Our target is a thioredoxin-like protein from Haliotis.

Here is the target sequence: MRVLDTKAEFDQILAGSPGKLIVVDFYATWCGPCVKIAPILKSLSEKYFQVMFFKVDVDNNSETSKACCISCMPTFKFYKNGQEVDKLEGADEEALEDKIRSNMK

And here is the starting minibinder: RNDFEIKDYFYYEKKKGDKEVELYNIEYTYDGKDYYADYLTYYRDGKKYEFKMYYDKKGYKAASKILWDLLKRILR

A model of the two together, with the target as the first chain:
Amino acid sequence: MRVLDTKAEFDQILAGSPGKLIVVDFYATWCGPCVKIAPILKSLSEKYFQVMFFKVDVDNNSETSKACCISCMPTFKFYKNGQEVDKLEGADEEALEDKIRSNMK
Amino acid sequence: RNDFEIKDYFYYEKKKGDKEVELYNIEYTYDGKDYYADYLTYYRDGKKYEFKMYYDKKGYKAASKILWDLLKRILR
């Protein structure tokens, strides 16, 4: 799963894949819940192969996390056509899959 | 008597120059309810500091922000 290292890279990804759902996982390496949900997110990326999945390390890419107003981890943001359409705060596996399904349509 | 059970834990450590942190994030149950504990140890100017925080699911967002803000200050 691709990690976006810069704000420019993040902006480029949002401009891509018209009509497709983009899910961005904002995480930190010190965040236990972030690490524990990572295998679940990988499995979801394989199950929902038409959805694009990316990650942002909030400490290594602080410009992006600041621009996105990230305040807790993990935070999942959902994008379509360059616009945020949904958000999930916290490591709720069931809610994560529910939001993927509802927003990919 | 005591219905305490550790469900899981997470360990993190980092050194950056003379700055050093250790963090345990512990998920546990007490009397059938889920709780979390963060145990943070860090060193500054040769002195040891400890920070402990206990929370449940409702307090998770606030705890996450507090921990993030503290780590940013320690590790600059």

Every structure and binding effect that follows is computed, not measured.

## Step 1: K61N, S64I and W68S

We begin with three replacements in the binder's helix, K61N, S64I and W68S, and predicted affinity falls sharply. The binder's W68 reaches across the target's W30, V58, I70, S71 and M73 and hydrogen bonds to D59, whereas serine reaches only W30. Isoleucine at 64 adds nonpolar contact but gives up a hydrogen bond to the backbone of target M73, and asparagine at 61 loses the salt bridge to target E89. Any of these losses could matter, and we cannot separate them here. The starting design remains the current lead.

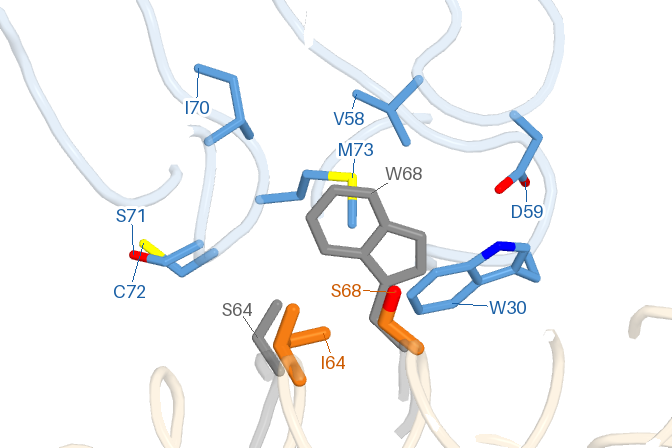
W68S and S64I near target W30, D59, C72 and M73, with old side chains in gray, new ones in orange and target residues in blue. The close-ups each come from a single predicted structure, whose polar contacts are dashed; the text counts only contacts that most of the models share.

## Step 2: Y12F

Now we try Y12F in the binder's first strand, and predicted affinity holds about level. Either ring rests against the target's T29 and W30. Phenylalanine is tyrosine without its hydroxyl, so that group seems to contribute little here. We keep the tyrosine.

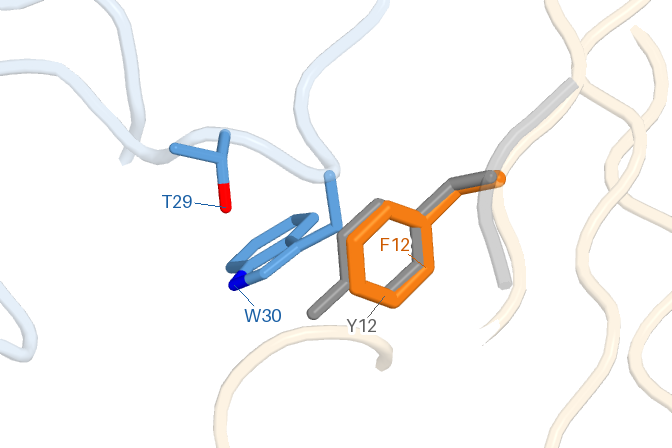
Y12F beside target T29 and W30.

## Step 3: F10Q

On the same strand, F10Q is predicted to be harmful. Phenylalanine covers the target's W30, C31, G32 and V35, while glutamine keeps only G32 and V35. The binder's N25 picks up contact with target G32, apparently without making up the difference. This largely nonpolar patch probably suits a flat ring better than a flexible amide, and F10 stays.

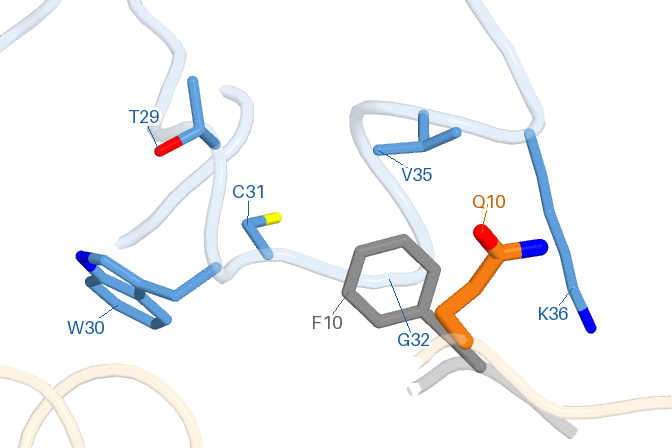
F10Q with target W30, C31, G32 and V35.

## Step 4: N25Y

We move to the second strand for N25Y, and the design ranks higher. Asparagine only grazes the target's G32 and P33, but tyrosine settles against both. Why might that help? Glycine leaves its backbone exposed and proline offers a nonpolar ring, so together they make a plausible resting place for an aromatic side chain. We carry N25Y forward in the current lead.

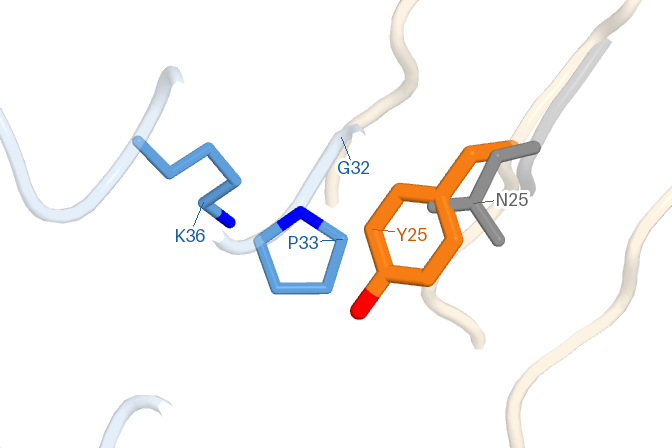
N25Y near target G32, P33 and K36.

## Step 5: L23Y, Y25N and W68F

Next come L23Y, Y25N and W68F together, and this design ranks far lower. In the current lead, the binder's L23 touches target W30, Y25 covers target G32 and P33, and W68 spans the patch that includes target W30 and M73. The variant cannot be placed on the target with any confidence, so we have no new contacts to compare. It undoes the previous gain and removes the hydrogen bond donor at 68, but we cannot apportion the blame. None of the three is kept.

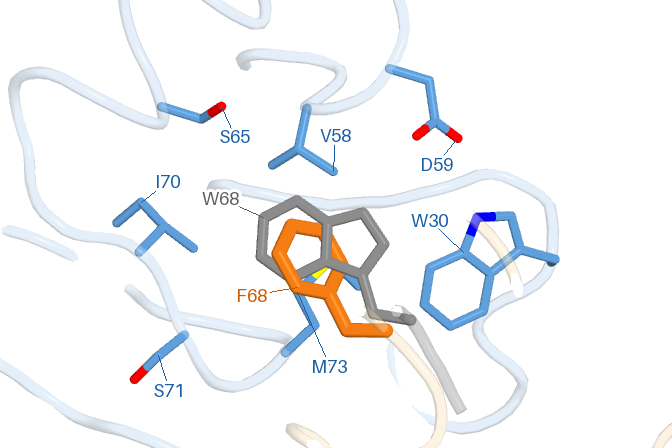
W68F with target residues including W30, V58, D59 and M73.

## Step 6: Y12F

We revisit Y12F, now with Y25 in the binder, and the ranking is essentially unchanged. Phenylalanine again preserves the contacts with target T29 and W30, which supports the idea that the ring does the work at this position. With nothing gained, the current lead stands.

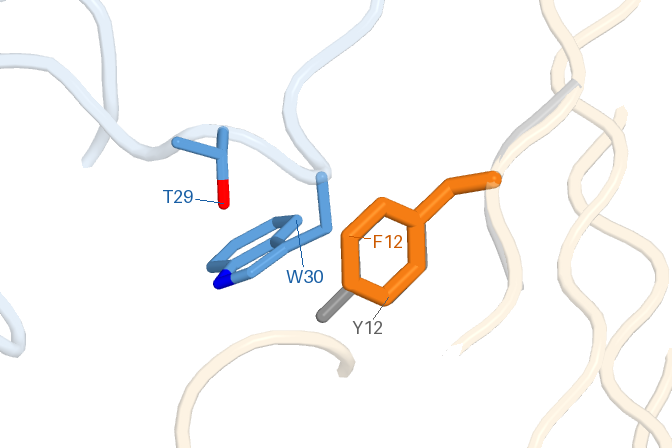
Y12F alongside the target's T29 and W30.

## Step 7: L71M

Back in the helix, L71M is predicted to be harmless, though no improvement. Methionine leans on target W30 just as leucine does, so either hydrophobic side chain seems adequate. Notice that the hydrogen bond from binder W68 to target D59 disappears in this model at no evident cost, a hint that it is not the main thing W68 provides. We stay with leucine.

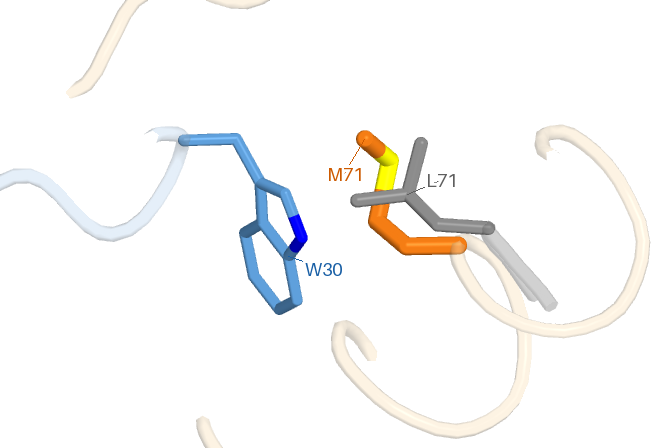
L71M next to target W30.

## Step 8: W68E

With the single replacement W68E, predicted affinity falls. Glutamate still touches the target's W30 and M73, but loses V58, I70, S71 and the hydrogen bond to D59. We have traded a broad ring system for a smaller, negatively charged side chain on a mostly nonpolar patch with an aspartate nearby. Lost packing and unfavorable charge may both contribute, and we retain W68.

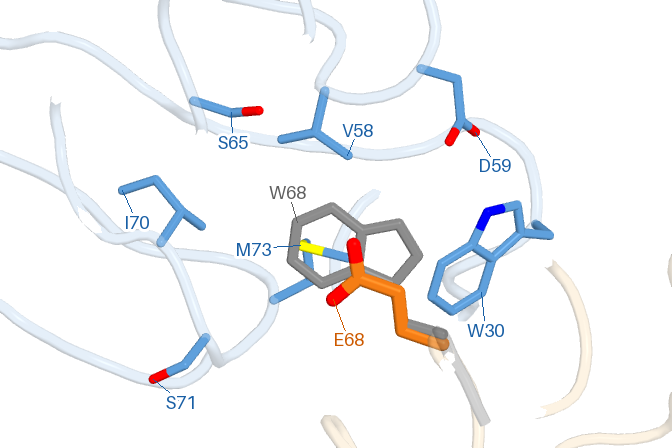
W68E among target W30, V58, D59, I70, S71 and M73.

## Step 9: F10Y, Y12W and K65R

Here we combine F10Y, Y12W and K65R, and predicted affinity rises. Tyrosine at 10 keeps the ring contacts with target W30, C31, G32 and V35, and adds a hydrogen bond to the backbone of T29. Tryptophan at 12 stays against target T29 and W30 and also hydrogen bonds to T29. In the helix, arginine at 65 lies against target S71, which lysine hardly reached.

A reasonable reading is that polar bonds are added without sacrificing aromatic packing, although no single replacement can take the credit. All three enter the current lead.

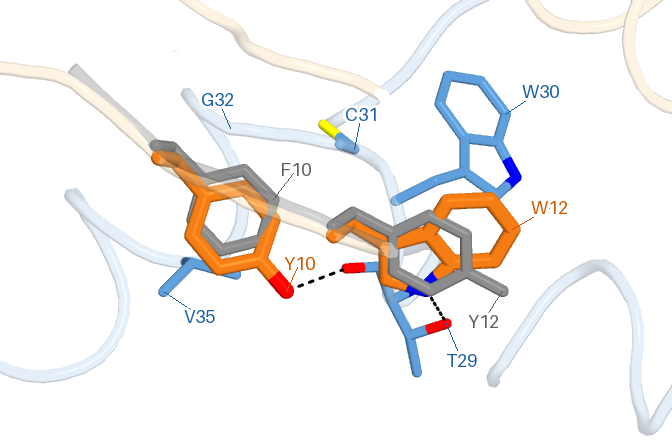
F10Y and Y12W with target T29, W30, C31, G32 and V35.

## Step 10: W68L

What about leucine at binder position 68? W68L ranks lower than the current lead. Leucine meets the target's W30 and S71, but no longer touches V58, I70 or M73, and its side chain cannot hydrogen bond to D59. Since both a charged and a hydrophobic replacement fall short, the size and shape of tryptophan probably matter, beyond its nonpolar character. The tryptophan stays.

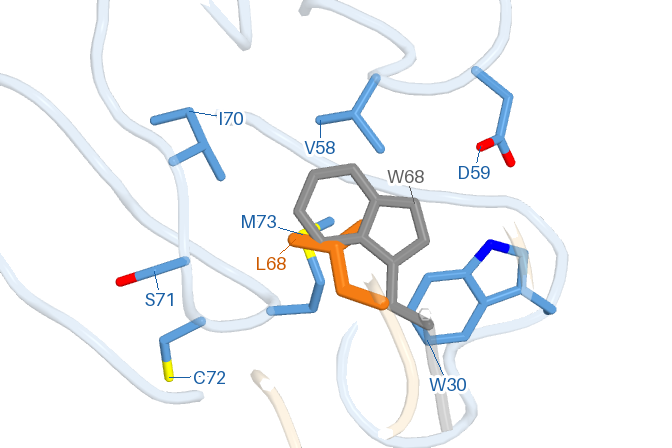
W68L near target W30, V58, D59, I70, S71 and M73.

## Step 11: E27D, Y60W and K61G

The combination of E27D, Y60W and K61G is predicted to be harmful. Some of its contacts look attractive: aspartate at 27 forms a salt bridge with target K36, and tryptophan at 60 spreads over target P33, M73, P74, G90 and A91. But the hydrogen bond from Y60 to the backbone of target M73 is gone, and glycine at 61 gives up the salt bridge to target E89 and scarcely brushes C72. Glycine also tends to destabilize helices.

Elsewhere, binder Y10 loses target C31, and binder R65 loses target S71. The losses appear to outweigh the gains, so we leave all three replacements behind.

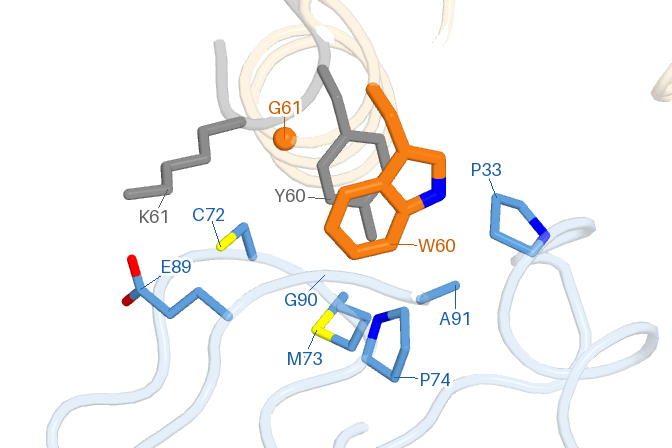
Y60W and K61G with target P33, C72, M73, P74, E89, G90 and A91.

## Step 12: D8F

In the first strand we try D8F, and it is predicted to be helpful. Aspartate forms a salt bridge with target K36. Phenylalanine sacrifices that bridge, but stays against K36 and extends to target G32. Remember that lysine has a long hydrocarbon stem, which a ring can lie along while the binder's E27 pairs with the charged tip. That division of labor may explain the gain, and F8 joins the current lead.

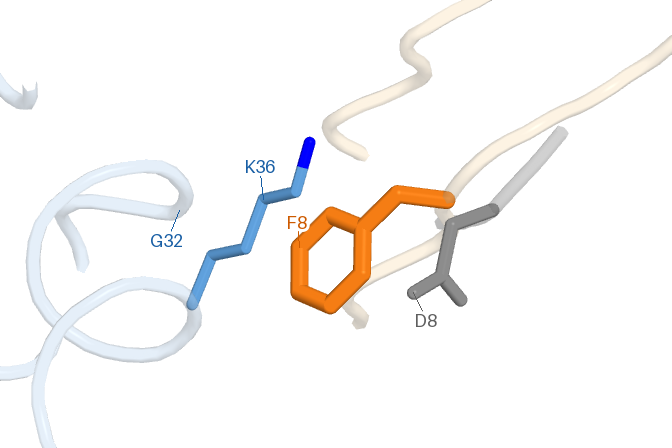
D8F beside target G32 and K36.

## Step 13: R76Q

At the binder's C terminus, R76Q leaves predicted affinity about where it was. Neither arginine nor glutamine makes lasting contact with the target, which fits the neutral result. We do not adopt it.

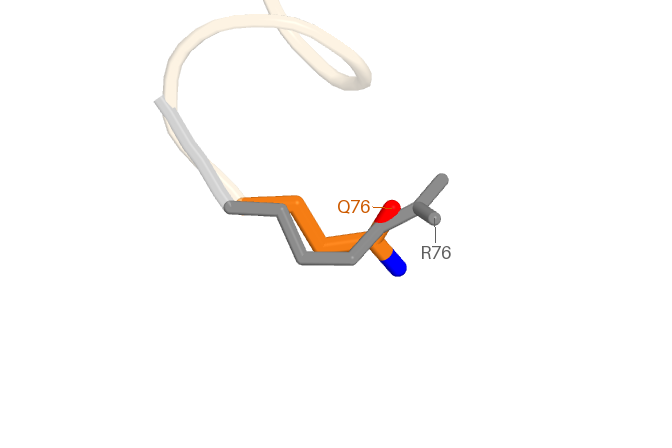
R76Q, with no target residue close enough to be drawn.

## Step 14: Y10H, E27P and Y60F

When we make Y10H, E27P and Y60F together, the design ranks lower. Each replacement removes a polar interaction. Histidine at 10 loses the hydrogen bond to the backbone of target T29, along with contact to C31. Proline at 27 cannot form the salt bridge to target K36, and generally fits poorly in a strand. Phenylalanine at 60 touches more of the target, but lacks the hydroxyl that bonds to the backbone of target M73.

A salt bridge appears between binder K57 and target D92, while binder F8 and R65 lose target G32 and S71, respectively. We cannot single out a cause, and the current lead is unchanged.

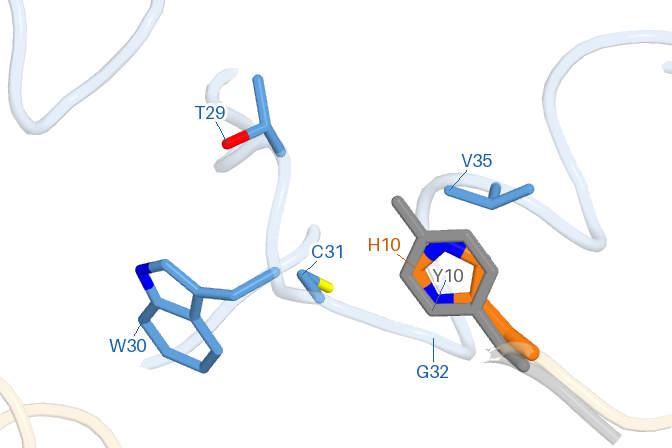
Y10H near target T29, W30, C31, G32 and V35.

## Step 15: L23R, Y25H and L71R

Now take L23R, Y25H and L71R: predicted affinity falls steeply. At first glance the contacts survive. Both arginines touch target W30, histidine still meets target G32 and P33, and R71 even gains a salt bridge to target D59. However, binder W12 loses its hold on target T29, and binder Y60 loses its packing against target M73. Putting charges where two leucines flanked the target's tryptophan may be costly, and the smaller ring at 25 may contribute too. We discard the set.

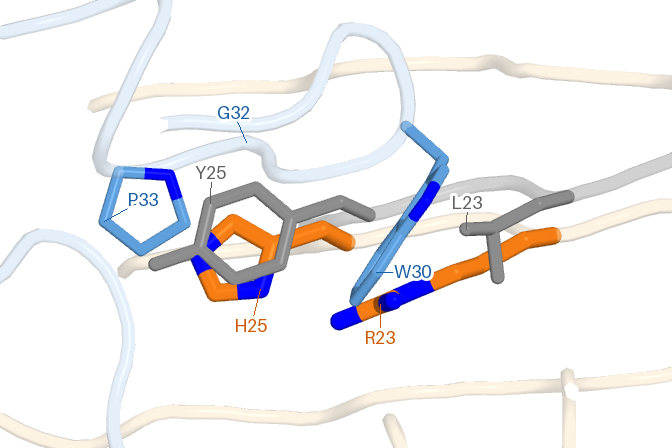
Y25H and L23R with target W30, G32 and P33.

## Step 16: Y39F

In the third strand, Y39F ranks about level with the current lead. Neither ring engages the target consistently. The model does show a new hydrogen bond from binder Y60 to the backbone of target G90, but it brings no evident benefit, so Y39 remains.

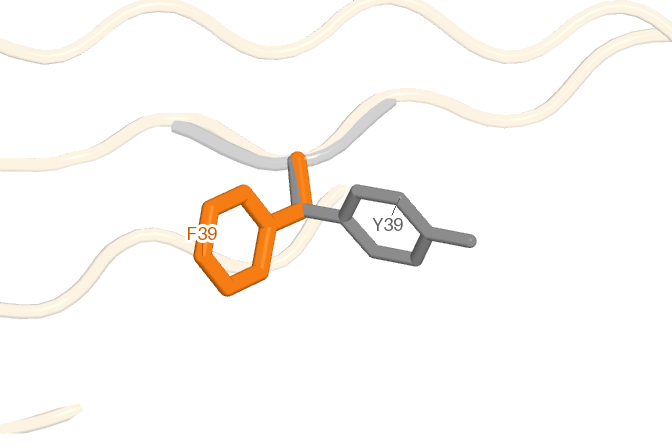
Y39F, with no target residue near enough to show.

## Step 17: F8W, E27K and L71R

Together, F8W, E27K and L71R are predicted to be very harmful. Tryptophan at 8 adds contact with target P33. Lysine at 27, though, reverses the charge that paired with target K36 and no longer engages the target, while arginine at 71 again puts a charge beside target W30.

The neighbors shift as well. Binder Y9 and Y25 gain hydrogen bonds to target K36 and W30, respectively, but binder Y10 comes away from target W30, and binder W12 from target T29. Both designs containing L71R fare badly, which makes it a suspect, although it is never tested alone. We keep the current lead.

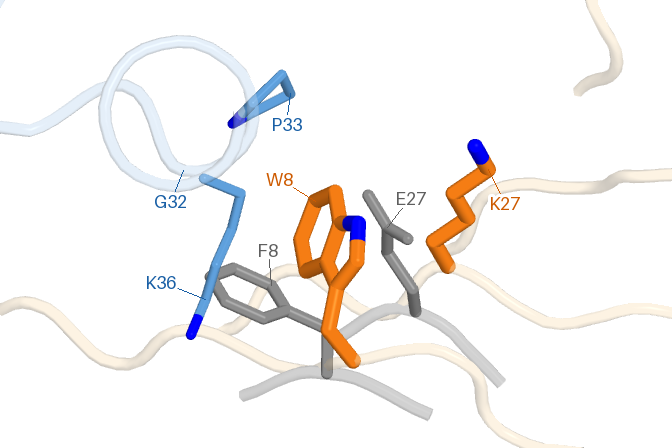
F8W and E27K near target G32, P33 and K36.

## Step 18: R65Q

With R65Q in the helix, predicted affinity hardly moves. Glutamine keeps the contact with target S71 and adds a hydrogen bond to it, and binder Y60 picks up target C72. So a positive charge at 65 seems unnecessary, and an extra hydrogen bond need not improve a design. We continue with arginine.

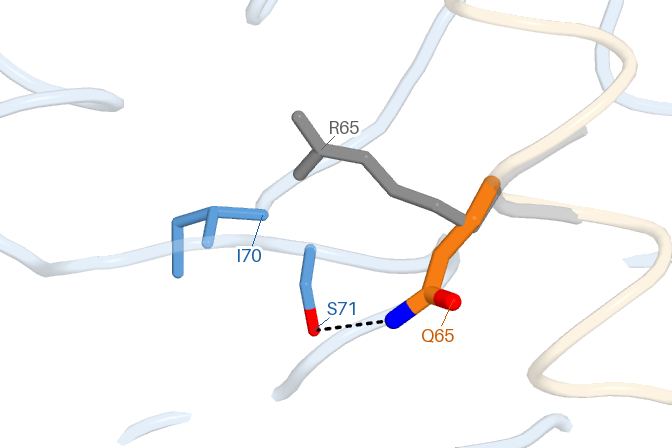
R65Q beside target I70 and S71.

## Step 19: D3G

In a loop near the binder's N terminus, D3G is predicted to be harmless, with no gain. Neither residue has a stable contact with the target. Binder Y60 exchanges its interactions with target M73 for contact with E89 and a hydrogen bond to the backbone of G90, a shift that the contacts at position 3 do not explain. We keep D3.

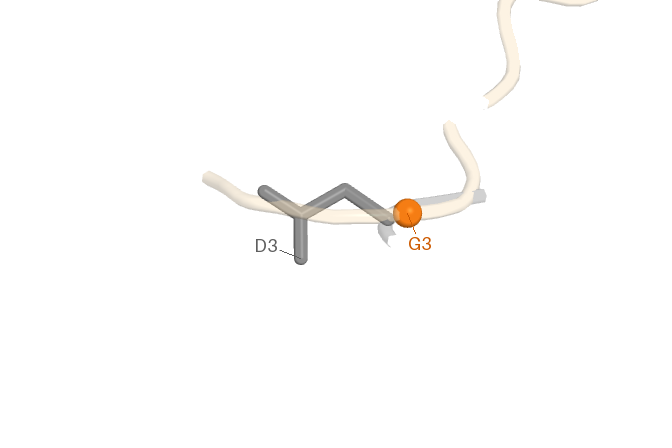
D3G, with no target residue within drawing range.

## The design and its target

The best design overall is the one from step 12, carrying D8F, F10Y, Y12W, N25Y and K65R. It ranks far higher than the start, and its interface is predicted with confidence.

Here is its sequence: RNDFEIKFYYYWEKKKGDKEVELYYIEYTYDGKDYYADYLTYYRDGKKYEFKMYYDKKGYKAASRILWDLLKRILR

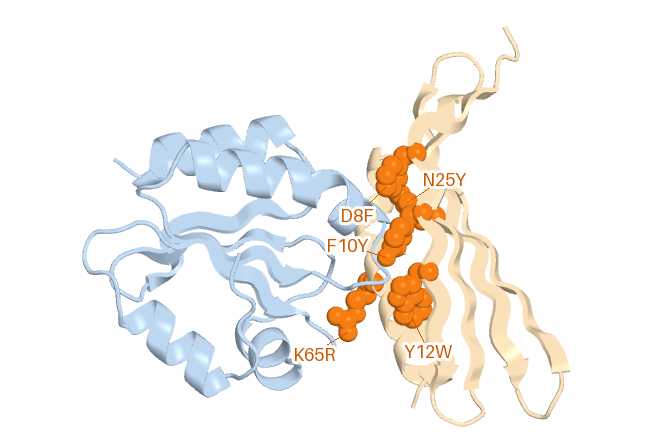
The whole final complex, with the target in pale blue, the binder in pale orange and side chains that differ from the start as orange spheres.

So what does this target want from a binder? Along the strands, the predictions favor aromatic side chains over the target's stretch from T29 to K36. That means phenylalanine at binder position 8, tyrosine at 25, and rings at 10 and 12, where tyrosine and tryptophan can also hydrogen bond to target T29. In the helix they favor tryptophan at 68, whose reach neither leucine nor glutamate matches. The binder's leucines at 23, 67 and 71 complete a nonpolar surround for target W30, with methionine tolerated at 71.

Around that core, the favored design pairs binder E27 with target K36 and binder K61 with target E89, while binder Y60 and S64 hydrogen bond to the backbone of target M73. The evidence for these is less direct, because they change only in combinations. Position 65 accepts arginine or glutamine, and positions 3, 39 and 76 tolerate the replacements tried.

The predictions argue against shrinking W68 or exchanging the ring at 10 for a flexible polar side chain. More tentatively, they argue against placing arginines around target W30, reversing the charge at 27, or putting proline in the contacting strand or glycine in the helix. What they favor most is broader aromatic coverage that leaves the packing around target W30 intact.